Nanobody variants against a bacterial cupin domain-containing protein

Target, a cupin domain-containing protein from bacteria: MPSDNIPSNNSSNNKPSDHQVPHLLTASDIANLPEVTKLHFLNANVVRNTKSLSDLVGMKNLGIHLVRVESGKETTEFHFHEYEEEFIYIISGRGIAEIGDREIEVGAGDFMGFTAPSLPHGMRNPFAEDLVYLMGGERLDFDISEYPKKQKRNFRSHQQRQIVDFDNIATVT

Starting nanobody, numbered sequentially along the chain: QLQLVESGGGLVQAGGSMRLSCAASRNIIMYTKGWHRQAPGKQRELVAKIIYGETKYADSVKGRFTISRDNTKNTVYLQMNSLKVEDTAVYYCAAKDFRYLDYYWGQGTQVTVSS

Predicted structure:
């Protein structure tokens, strides 16, 4: 039931939108959202089944998503950002986080916060259960992402992404 | 700035082995690390590079040379086996940062392979 703390489940006639409290998505609201599968342009094994919570409540400066990653899949390609900070809070399941040159098993209740810049990072789910986490990050007009294993730099300006190989970039002094 | 110091070069018989080391003045985890070489009268060429466990080798050294690193010691290694006279060159350690893509070079160490 919405929100509104109605003591009975007499939402018999209620549409979800008719009972939504502004700014609030209840656990029941979220459970009923469809997932959108998000892929990564540099890694076909990255498959994020995503619910974009921040968009639904009208947030503009932060992107906040509930993500489910199945067994054998990855959460992202190994990377870091120059400007946008991001975080991950694990809700259930386990993963192997790669941070710099270390691999670390993580699980429910663990928090990872990535400064801009940070060590490069990624995570995979080699376990049998789904990995479920809350992730969030800044939504700046411009950002640079570095993909060391792919040796590529991504420039994002507004909605546009431009990719260049490290070997084709020259520093001008 | 980042300083790189090579060691381990010298004279070796063909068929022999030699290990080069490169000590960095600070942490190099955010760098692509590599070895290049330059024979007399030739252009400097990439020998090997390593980035987070991913390696690439020049065709002329594949199967004979191995690049590795020890991040706790800020050190990069080149293990050279089955050496040939044509491996004779000055070997340079290199590091290229991920953000600014600046190259840093060592002074070089001579490797001479005698027949």
């Amino acid at each position: 039931m919405p929100s509104d703390n109605i003591p009975s489940n007499n939402s018999s006639n209620n549409k979800p939108s008719d009972h939504q409290v502004p700014h609030l998505l209840t656990a029941s609201d979220i459970a009923n959202l469809p997932e959108v599968t998000k892929l990564h342009f540099l890694n076909a094994n990255v498959v994020r089944n995503t619910k974009s919570l921040s968009d639904l409540v009208g947030m503009k400066n932060l992107g906040i998503h509930l993500v489910r990653v199945e067994s054998g899949k990855e959460t992202t390609e190994f990377h870091f950002h120059e400007y946008e900070e991001e975080f991950i809070y694990i809700i259930s399941g386990r993963g192997i986080a790669e941070i710099g040159d270390r691999e670390i098993e993580v699980g429910a209740g663990d928090f990872m916060g990535f400064t801009a810049p940070s060590l490069p990072h990624g995570m995979r789910n080699p376990f049998a259960e789904d990995l479920v986490y809350l992730m969030g990050g800044e939504r700046l007009d411009f950002d640079i992402s570095e993909y060391p294993k792919k040796q590529k730099r991504n420039f994002r300006s507004h909605q546009q992404r431009q990719i260049v190989d490290f070997d084709n970039i020259a520093t001008v002094t | 700035q980042l300083q790189l110091v090579e060691s381990g070069g010298g004279l070796v018989q063909a068929g022999g082995s030699m290990r080069l080391s490169c000590a960095a003045s600070r942490n190099i985890i955010m760098y692509t690390k590599g070895w290049h070489r330059q024979a007399p009268g030739k252009q400097r060429e990439l020998v090997a590079k390593i980035i987070y466990g991913e390696t690439k080798y020049a065709d002329s050294v594949k199967g004979r040379f191995t690049i590795s690193r020890d991040n706790t010691k800020n050190t990069v290694y080149l293990q050279m086996n089955s050496l040939k006279v044509e491996d004779t060159a000055v070997y340079y350690c290199a590091a290229k940062d991920f953000r600014y893509l600046d190259y840093y070079w060592g002074q070089g160490t001579q490797v001479t392979v005698s027949s």

All structures and outcomes here came from computational prediction, and none was measured in an assay.

Round 1. Mutation of the binder's arginine 99 to glycine, in CDR3, ranked worse than the starting design, which remained the parent. Arg99 had lain against target Phe80 and Pro117, formed a salt bridge with Glu82 and made a backbone hydrogen bond to Arg153. The variant could not be placed reliably on the target, perhaps because glycine gave up both charge and packing while loosening the loop.

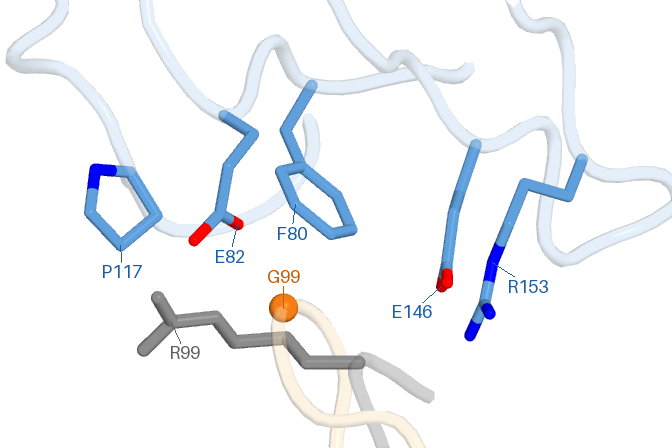
Arginine 99 to glycine, with the old side chain in gray, the new residue in orange and target Phe80, Glu82, Pro117 and Arg153 in blue. Throughout, dashed lines are the polar contacts of just the one model drawn; only those that persist from model to model count as bonds in the text.

Round 2. Changing methionine 30 to tyrosine in CDR1 was computed to be unfavorable. Met30 had rested on a nonpolar patch formed by target Phe80, Leu119 and Pro120. No dependable binding geometry emerged with tyrosine, whose rigid, hydroxyl-bearing ring may have suited this patch less well than a flexible chain.

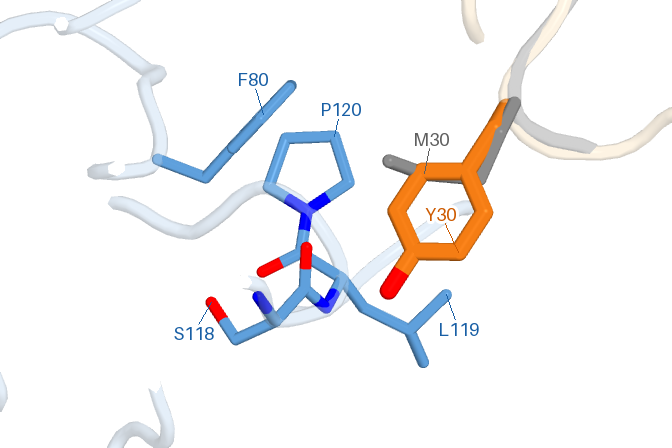
Methionine 30 to tyrosine, beside target Phe80, Leu119 and Pro120.

Round 3. In CDR2, tyrosine 52 to phenylalanine ranked far better and gave a new parent. The ring kept its contacts with target Phe78, Gly100, Pro120 and Pro148, though not, in this model, those with Asp101 and Lys149. Removing the hydroxyl plausibly spared the cost of burying a polar group in largely nonpolar surroundings. The gain came despite the loss of a salt bridge between binder Lys49 and target Asp167.

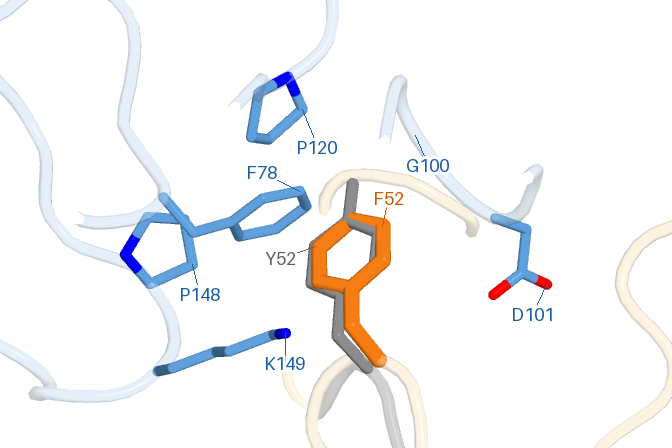
Tyrosine 52 to phenylalanine, among target Phe78, Gly100, Asp101, Pro120, Pro148 and Lys149.

Round 4. Two CDR3 mutations, tyrosine 100 to tryptophan and aspartate 102 to asparagine, were together predicted to be advantageous, and both were carried forward. Binder residue 100 kept its backbone hydrogen bond to target Thr171, which residue 102 only grazed before and after. These contacts did not explain the gain, and neither mutation could be credited alone.

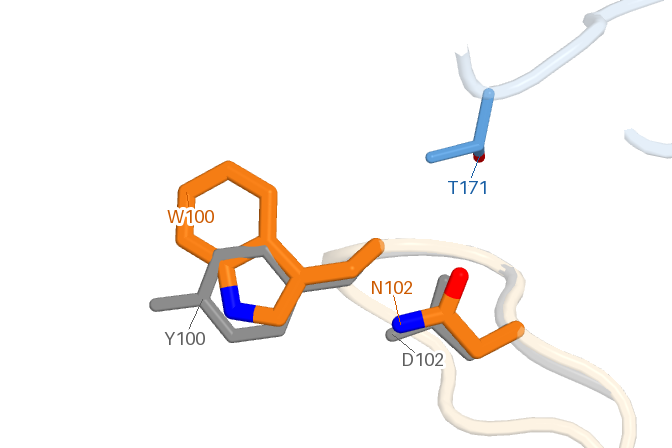
Tyrosine 100 to tryptophan and aspartate 102 to asparagine, near target Thr171.

Round 5. Arginine 99 to lysine with leucine 101 to glutamine, both in CDR3, ranked level with the parent and was not adopted. Lys99 preserved the salt bridge to target Glu82 and the backbone bond to Arg153, but no longer touched Phe80 or Pro117. Gln101 lay against target Phe166 and Ile169 as leucine had. Retaining the charge at one position and the reach at the other may have sufficed.

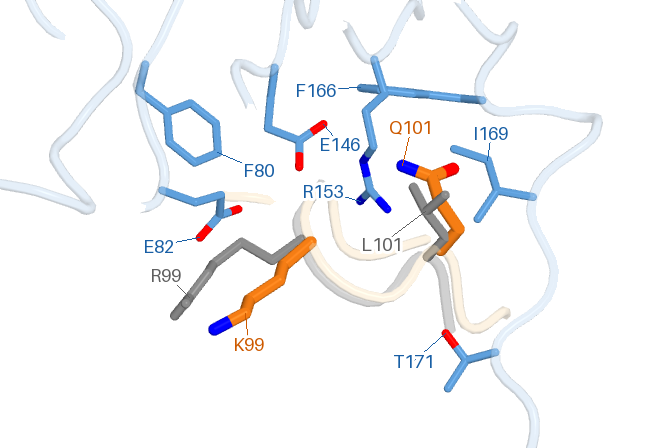
Arginine 99 to lysine and leucine 101 to glutamine, with target Phe80, Glu82, Arg153, Phe166 and Ile169.

Round 6. Leucine 101 to threonine ranked worse. Threonine stayed against target Ile169 and gained hydrogen bonds to Thr171, but lost Phe166, while several CDR1 and CDR2 contacts rearranged. The new polar bonds apparently did not repay the packing that a longer side chain had supplied.

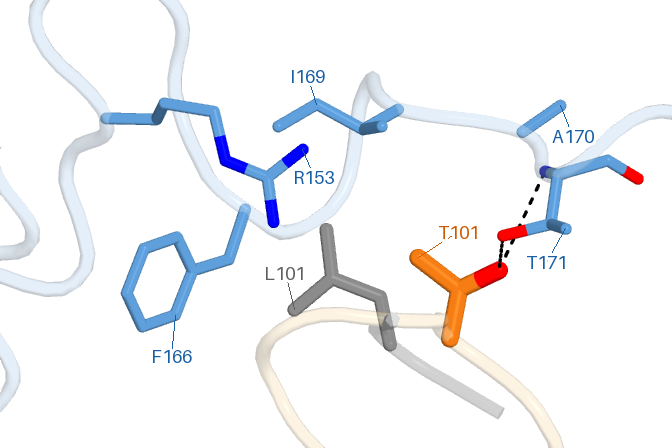
Leucine 101 to threonine, beside target Phe166, Ile169 and Thr171.

Round 7. The CDR3 mutation phenylalanine 98 to isoleucine was computed to be favorable and entered the parent. Ile98 retained the contacts with target Phe80 and Pro148 and the backbone bond to Arg153, and also reached Phe166. A branched aliphatic group may have fitted among these rings better than another flat ring, although a few contacts elsewhere, including that of binder Met30 with target Leu119, were lost.

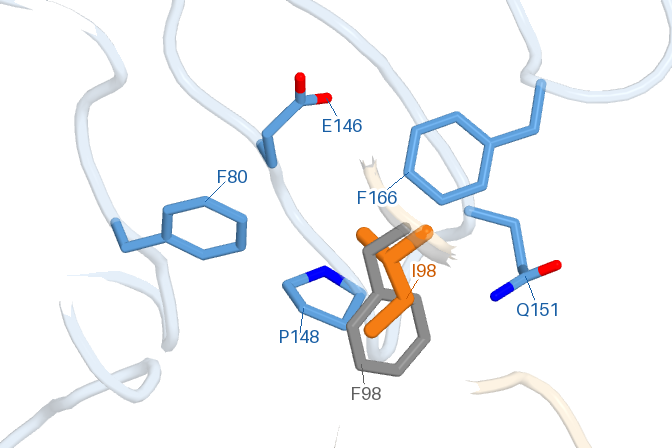
Phenylalanine 98 to isoleucine, among target Phe80, Pro148 and Phe166.

Round 8. Changing leucine 101 to lysine was predicted to be damaging. Lysine still spanned target Phe166 and Ile169, but brought a positive charge close to target Arg153, and binder Ile98 lost its backbone bond to that arginine. Since neutral glutamine had been tolerated in round 5, repulsion was a likelier cause than polarity alone.

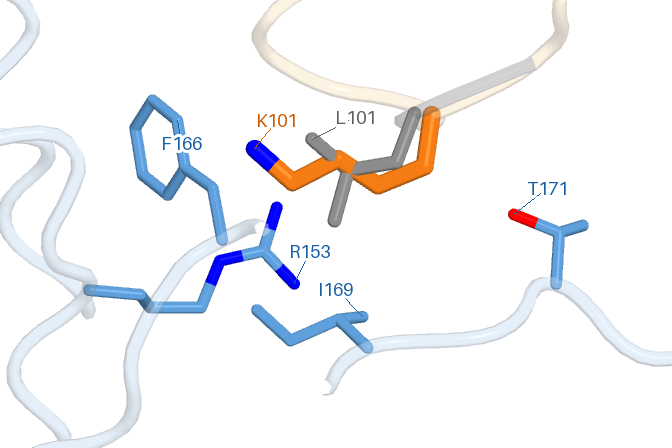
Leucine 101 to lysine, with target Arg153, Phe166 and Ile169.

Round 9. With tryptophan 100 to leucine, the ranking was essentially unchanged, and the parent kept tryptophan. The hydrogen bond to target Thr171 survived, as might be expected of a backbone interaction, although the one from binder Ile98 to target Arg153 did not. An aromatic ring seemed dispensable at position 100.

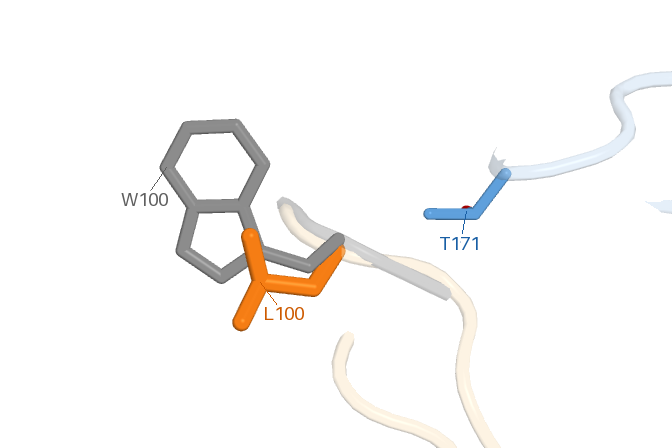
Tryptophan 100 to leucine, next to target Thr171.

Round 10. Phenylalanine 52 to proline, in CDR2, was computed to be strongly unfavorable. Proline touched target Phe78, Pro148 and Lys149 but lost Gly100 and Pro120, and the neighboring binder residues Ile51 and Glu54 lost their respective contacts with target Pro148 and Lys149. The small ring probably underfilled the site, and its constrained backbone may have distorted the loop.

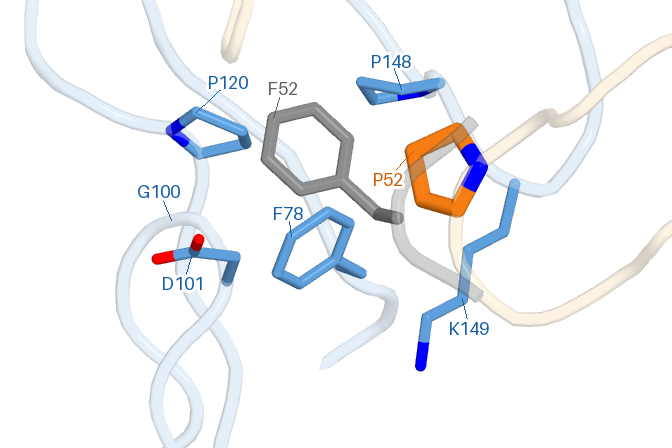
Phenylalanine 52 to proline, among target Phe78, Gly100, Pro120, Pro148 and Lys149.

Round 11. In CDR1, threonine 32 to isoleucine was predicted to be tolerated, without displacing the parent. A hydrogen bond to target Gln151 gave way to packing against the same residue, while binder Lys49 gained a hydrogen bond to it. One polar partner may simply have substituted for another.

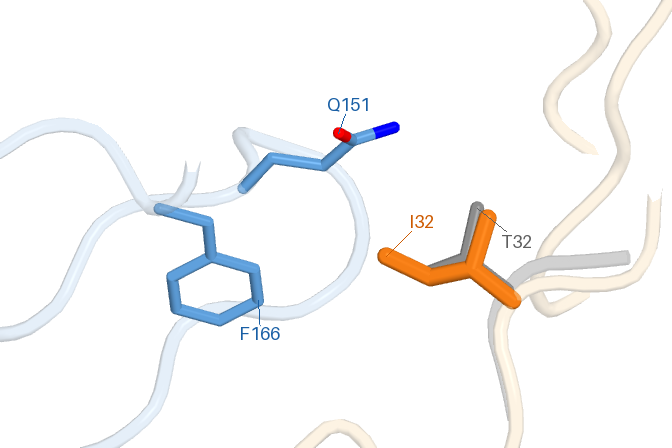
Threonine 32 to isoleucine, near target Gln151 and Phe166.

Round 12. A variant combining glutamate 54 to arginine in CDR2 with isoleucine 98 to valine in CDR3 ranked worse. Arg54 still lay against target Lys149 but placed its positive charge near Lys150. Val98 kept target Phe80, Phe166 and the backbone bond to Arg153, yet fell short of Pro148. Repulsion, reduced packing or both could have been responsible.

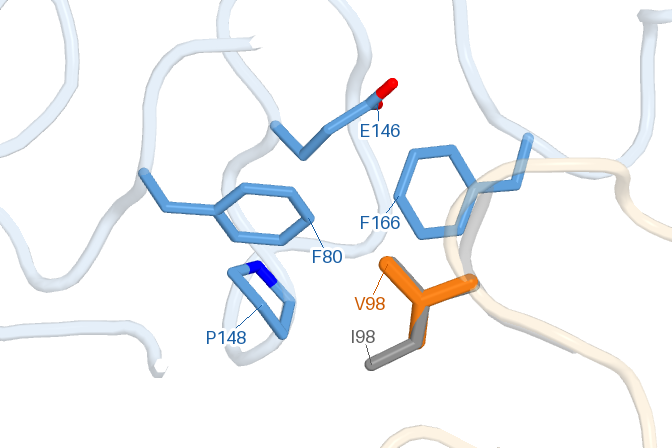
Isoleucine 98 to valine, with target Phe80, Pro148 and Phe166.

Round 13. Phenylalanine 52 to leucine, together with leucine 101 to valine, was predicted to be severely damaging. In the parent, Phe52 had contacted target Phe78, Gly100, Pro120, Pro148 and Lys149, and Leu101 had covered target Phe166 and Ile169. Both side chains became smaller, but the modelled complex was too uncertain to show what either did.

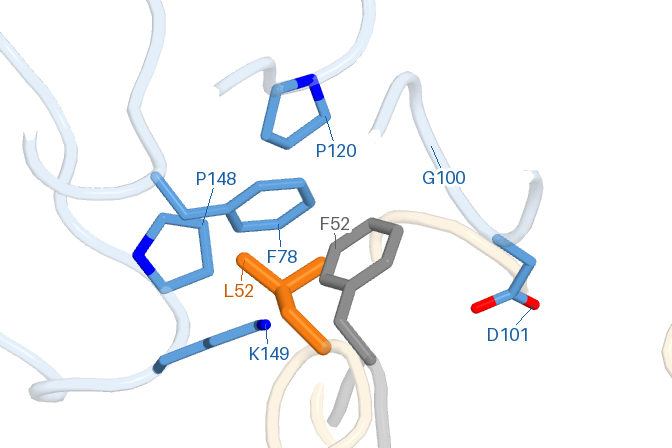
Phenylalanine 52 to leucine, with the variant laid onto the earlier design's pose beside target Phe78, Gly100, Pro120 and Pro148.

Round 14. On its own, phenylalanine 52 to leucine ranked far worse than the parent. Again the binder had no trustworthy placement, so this mutation was sufficient for a large decline, and the effect of valine 101 remained unresolved. The site around target Phe78, Pro120 and Pro148 appeared to need the broad face of a ring as well as hydrophobicity.

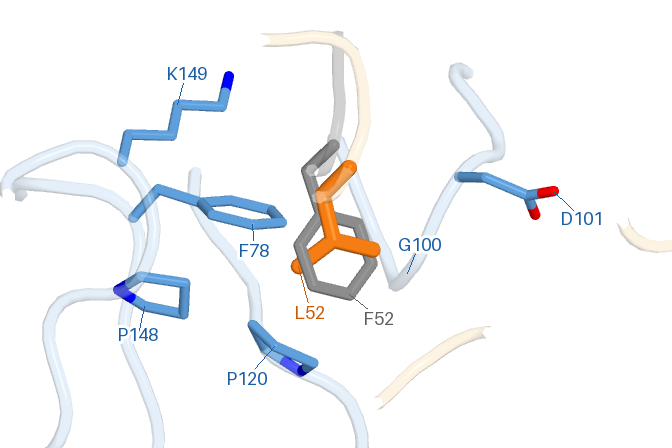
Phenylalanine 52 to leucine, with target Phe78, Gly100, Pro120 and Pro148.

Round 15. Pairing phenylalanine 52 to tryptophan with isoleucine 98 to glycine was computed to be highly unfavorable. The new contacts could not be assigned with confidence. Tryptophan may have crowded the site beside target Phe78, and glycine had no side chain to offer target Phe80, Pro148 and Phe166, but the two effects could not be separated.

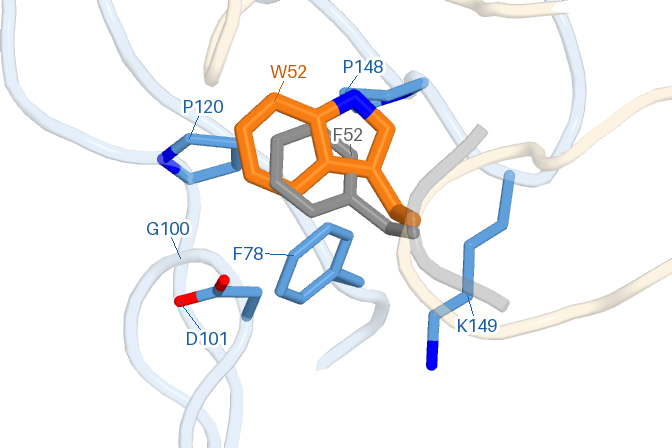
Phenylalanine 52 to tryptophan, among target Phe78, Gly100, Pro120 and Pro148.

Round 16. Glutamate 54 to threonine, in CDR2, ranked about even with the parent, which was retained. Threonine leaned on target Lys149 as glutamate had, and binder Phe52 gained a contact with target Asp101. A negative charge at position 54 therefore seemed unnecessary, despite the nearby lysine.

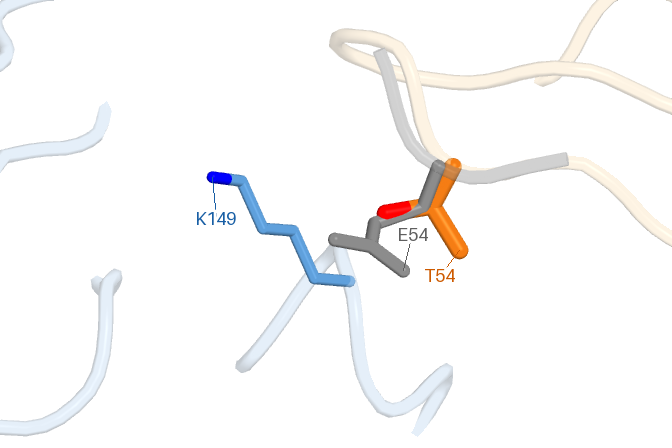
Glutamate 54 to threonine, beside target Lys149.

The best design overall was the parent established in round 7, carrying tyrosine 52 to phenylalanine, phenylalanine 98 to isoleucine, tyrosine 100 to tryptophan and aspartate 102 to asparagine. It ranked far better than the start, and its interface was predicted with confidence.

Final sequence: QLQLVESGGGLVQAGGSMRLSCAASRNIIMYTKGWHRQAPGKQRELVAKIIFGETKYADSVKGRFTISRDNTKNTVYLQMNSLKVEDTAVYYCAAKDIRWLNYYWGQGTQVTVSS

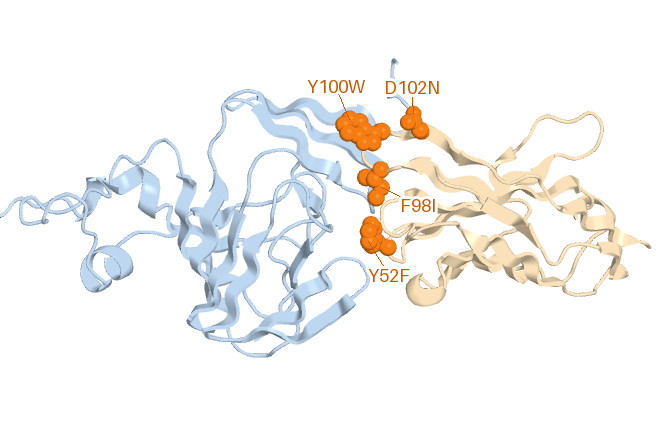
The whole final complex, with the target pale blue, the binder pale orange and the side chains that differ from the start as orange spheres.

Against this target, the predictions favored closely fitted nonpolar side chains at binder positions 52 and 98. Position 52 called for phenylalanine against target Phe78, Gly100, Pro120 and Pro148, with tyrosine, leucine and proline all ranking far below it. At position 98, isoleucine was preferred to phenylalanine and bridged target Phe80, Pro148 and Phe166. Tryptophan at 52 and smaller residues at 98 appeared only in unfavorable pairs, so the evidence against them was weaker.

Around these positions, the predictions favored methionine over tyrosine at 30, a long cation at 99 to meet target Glu82, and an uncharged side chain at 101 long enough to reach target Phe166 and Ile169. Binder positions 32, 54 and 100 each accepted a substitute. The other choices to avoid, as computed, were glycine at 99, threonine at 101, and positive charge at 101 beside target Arg153 or, less certainly, at 54 beside target Lys150.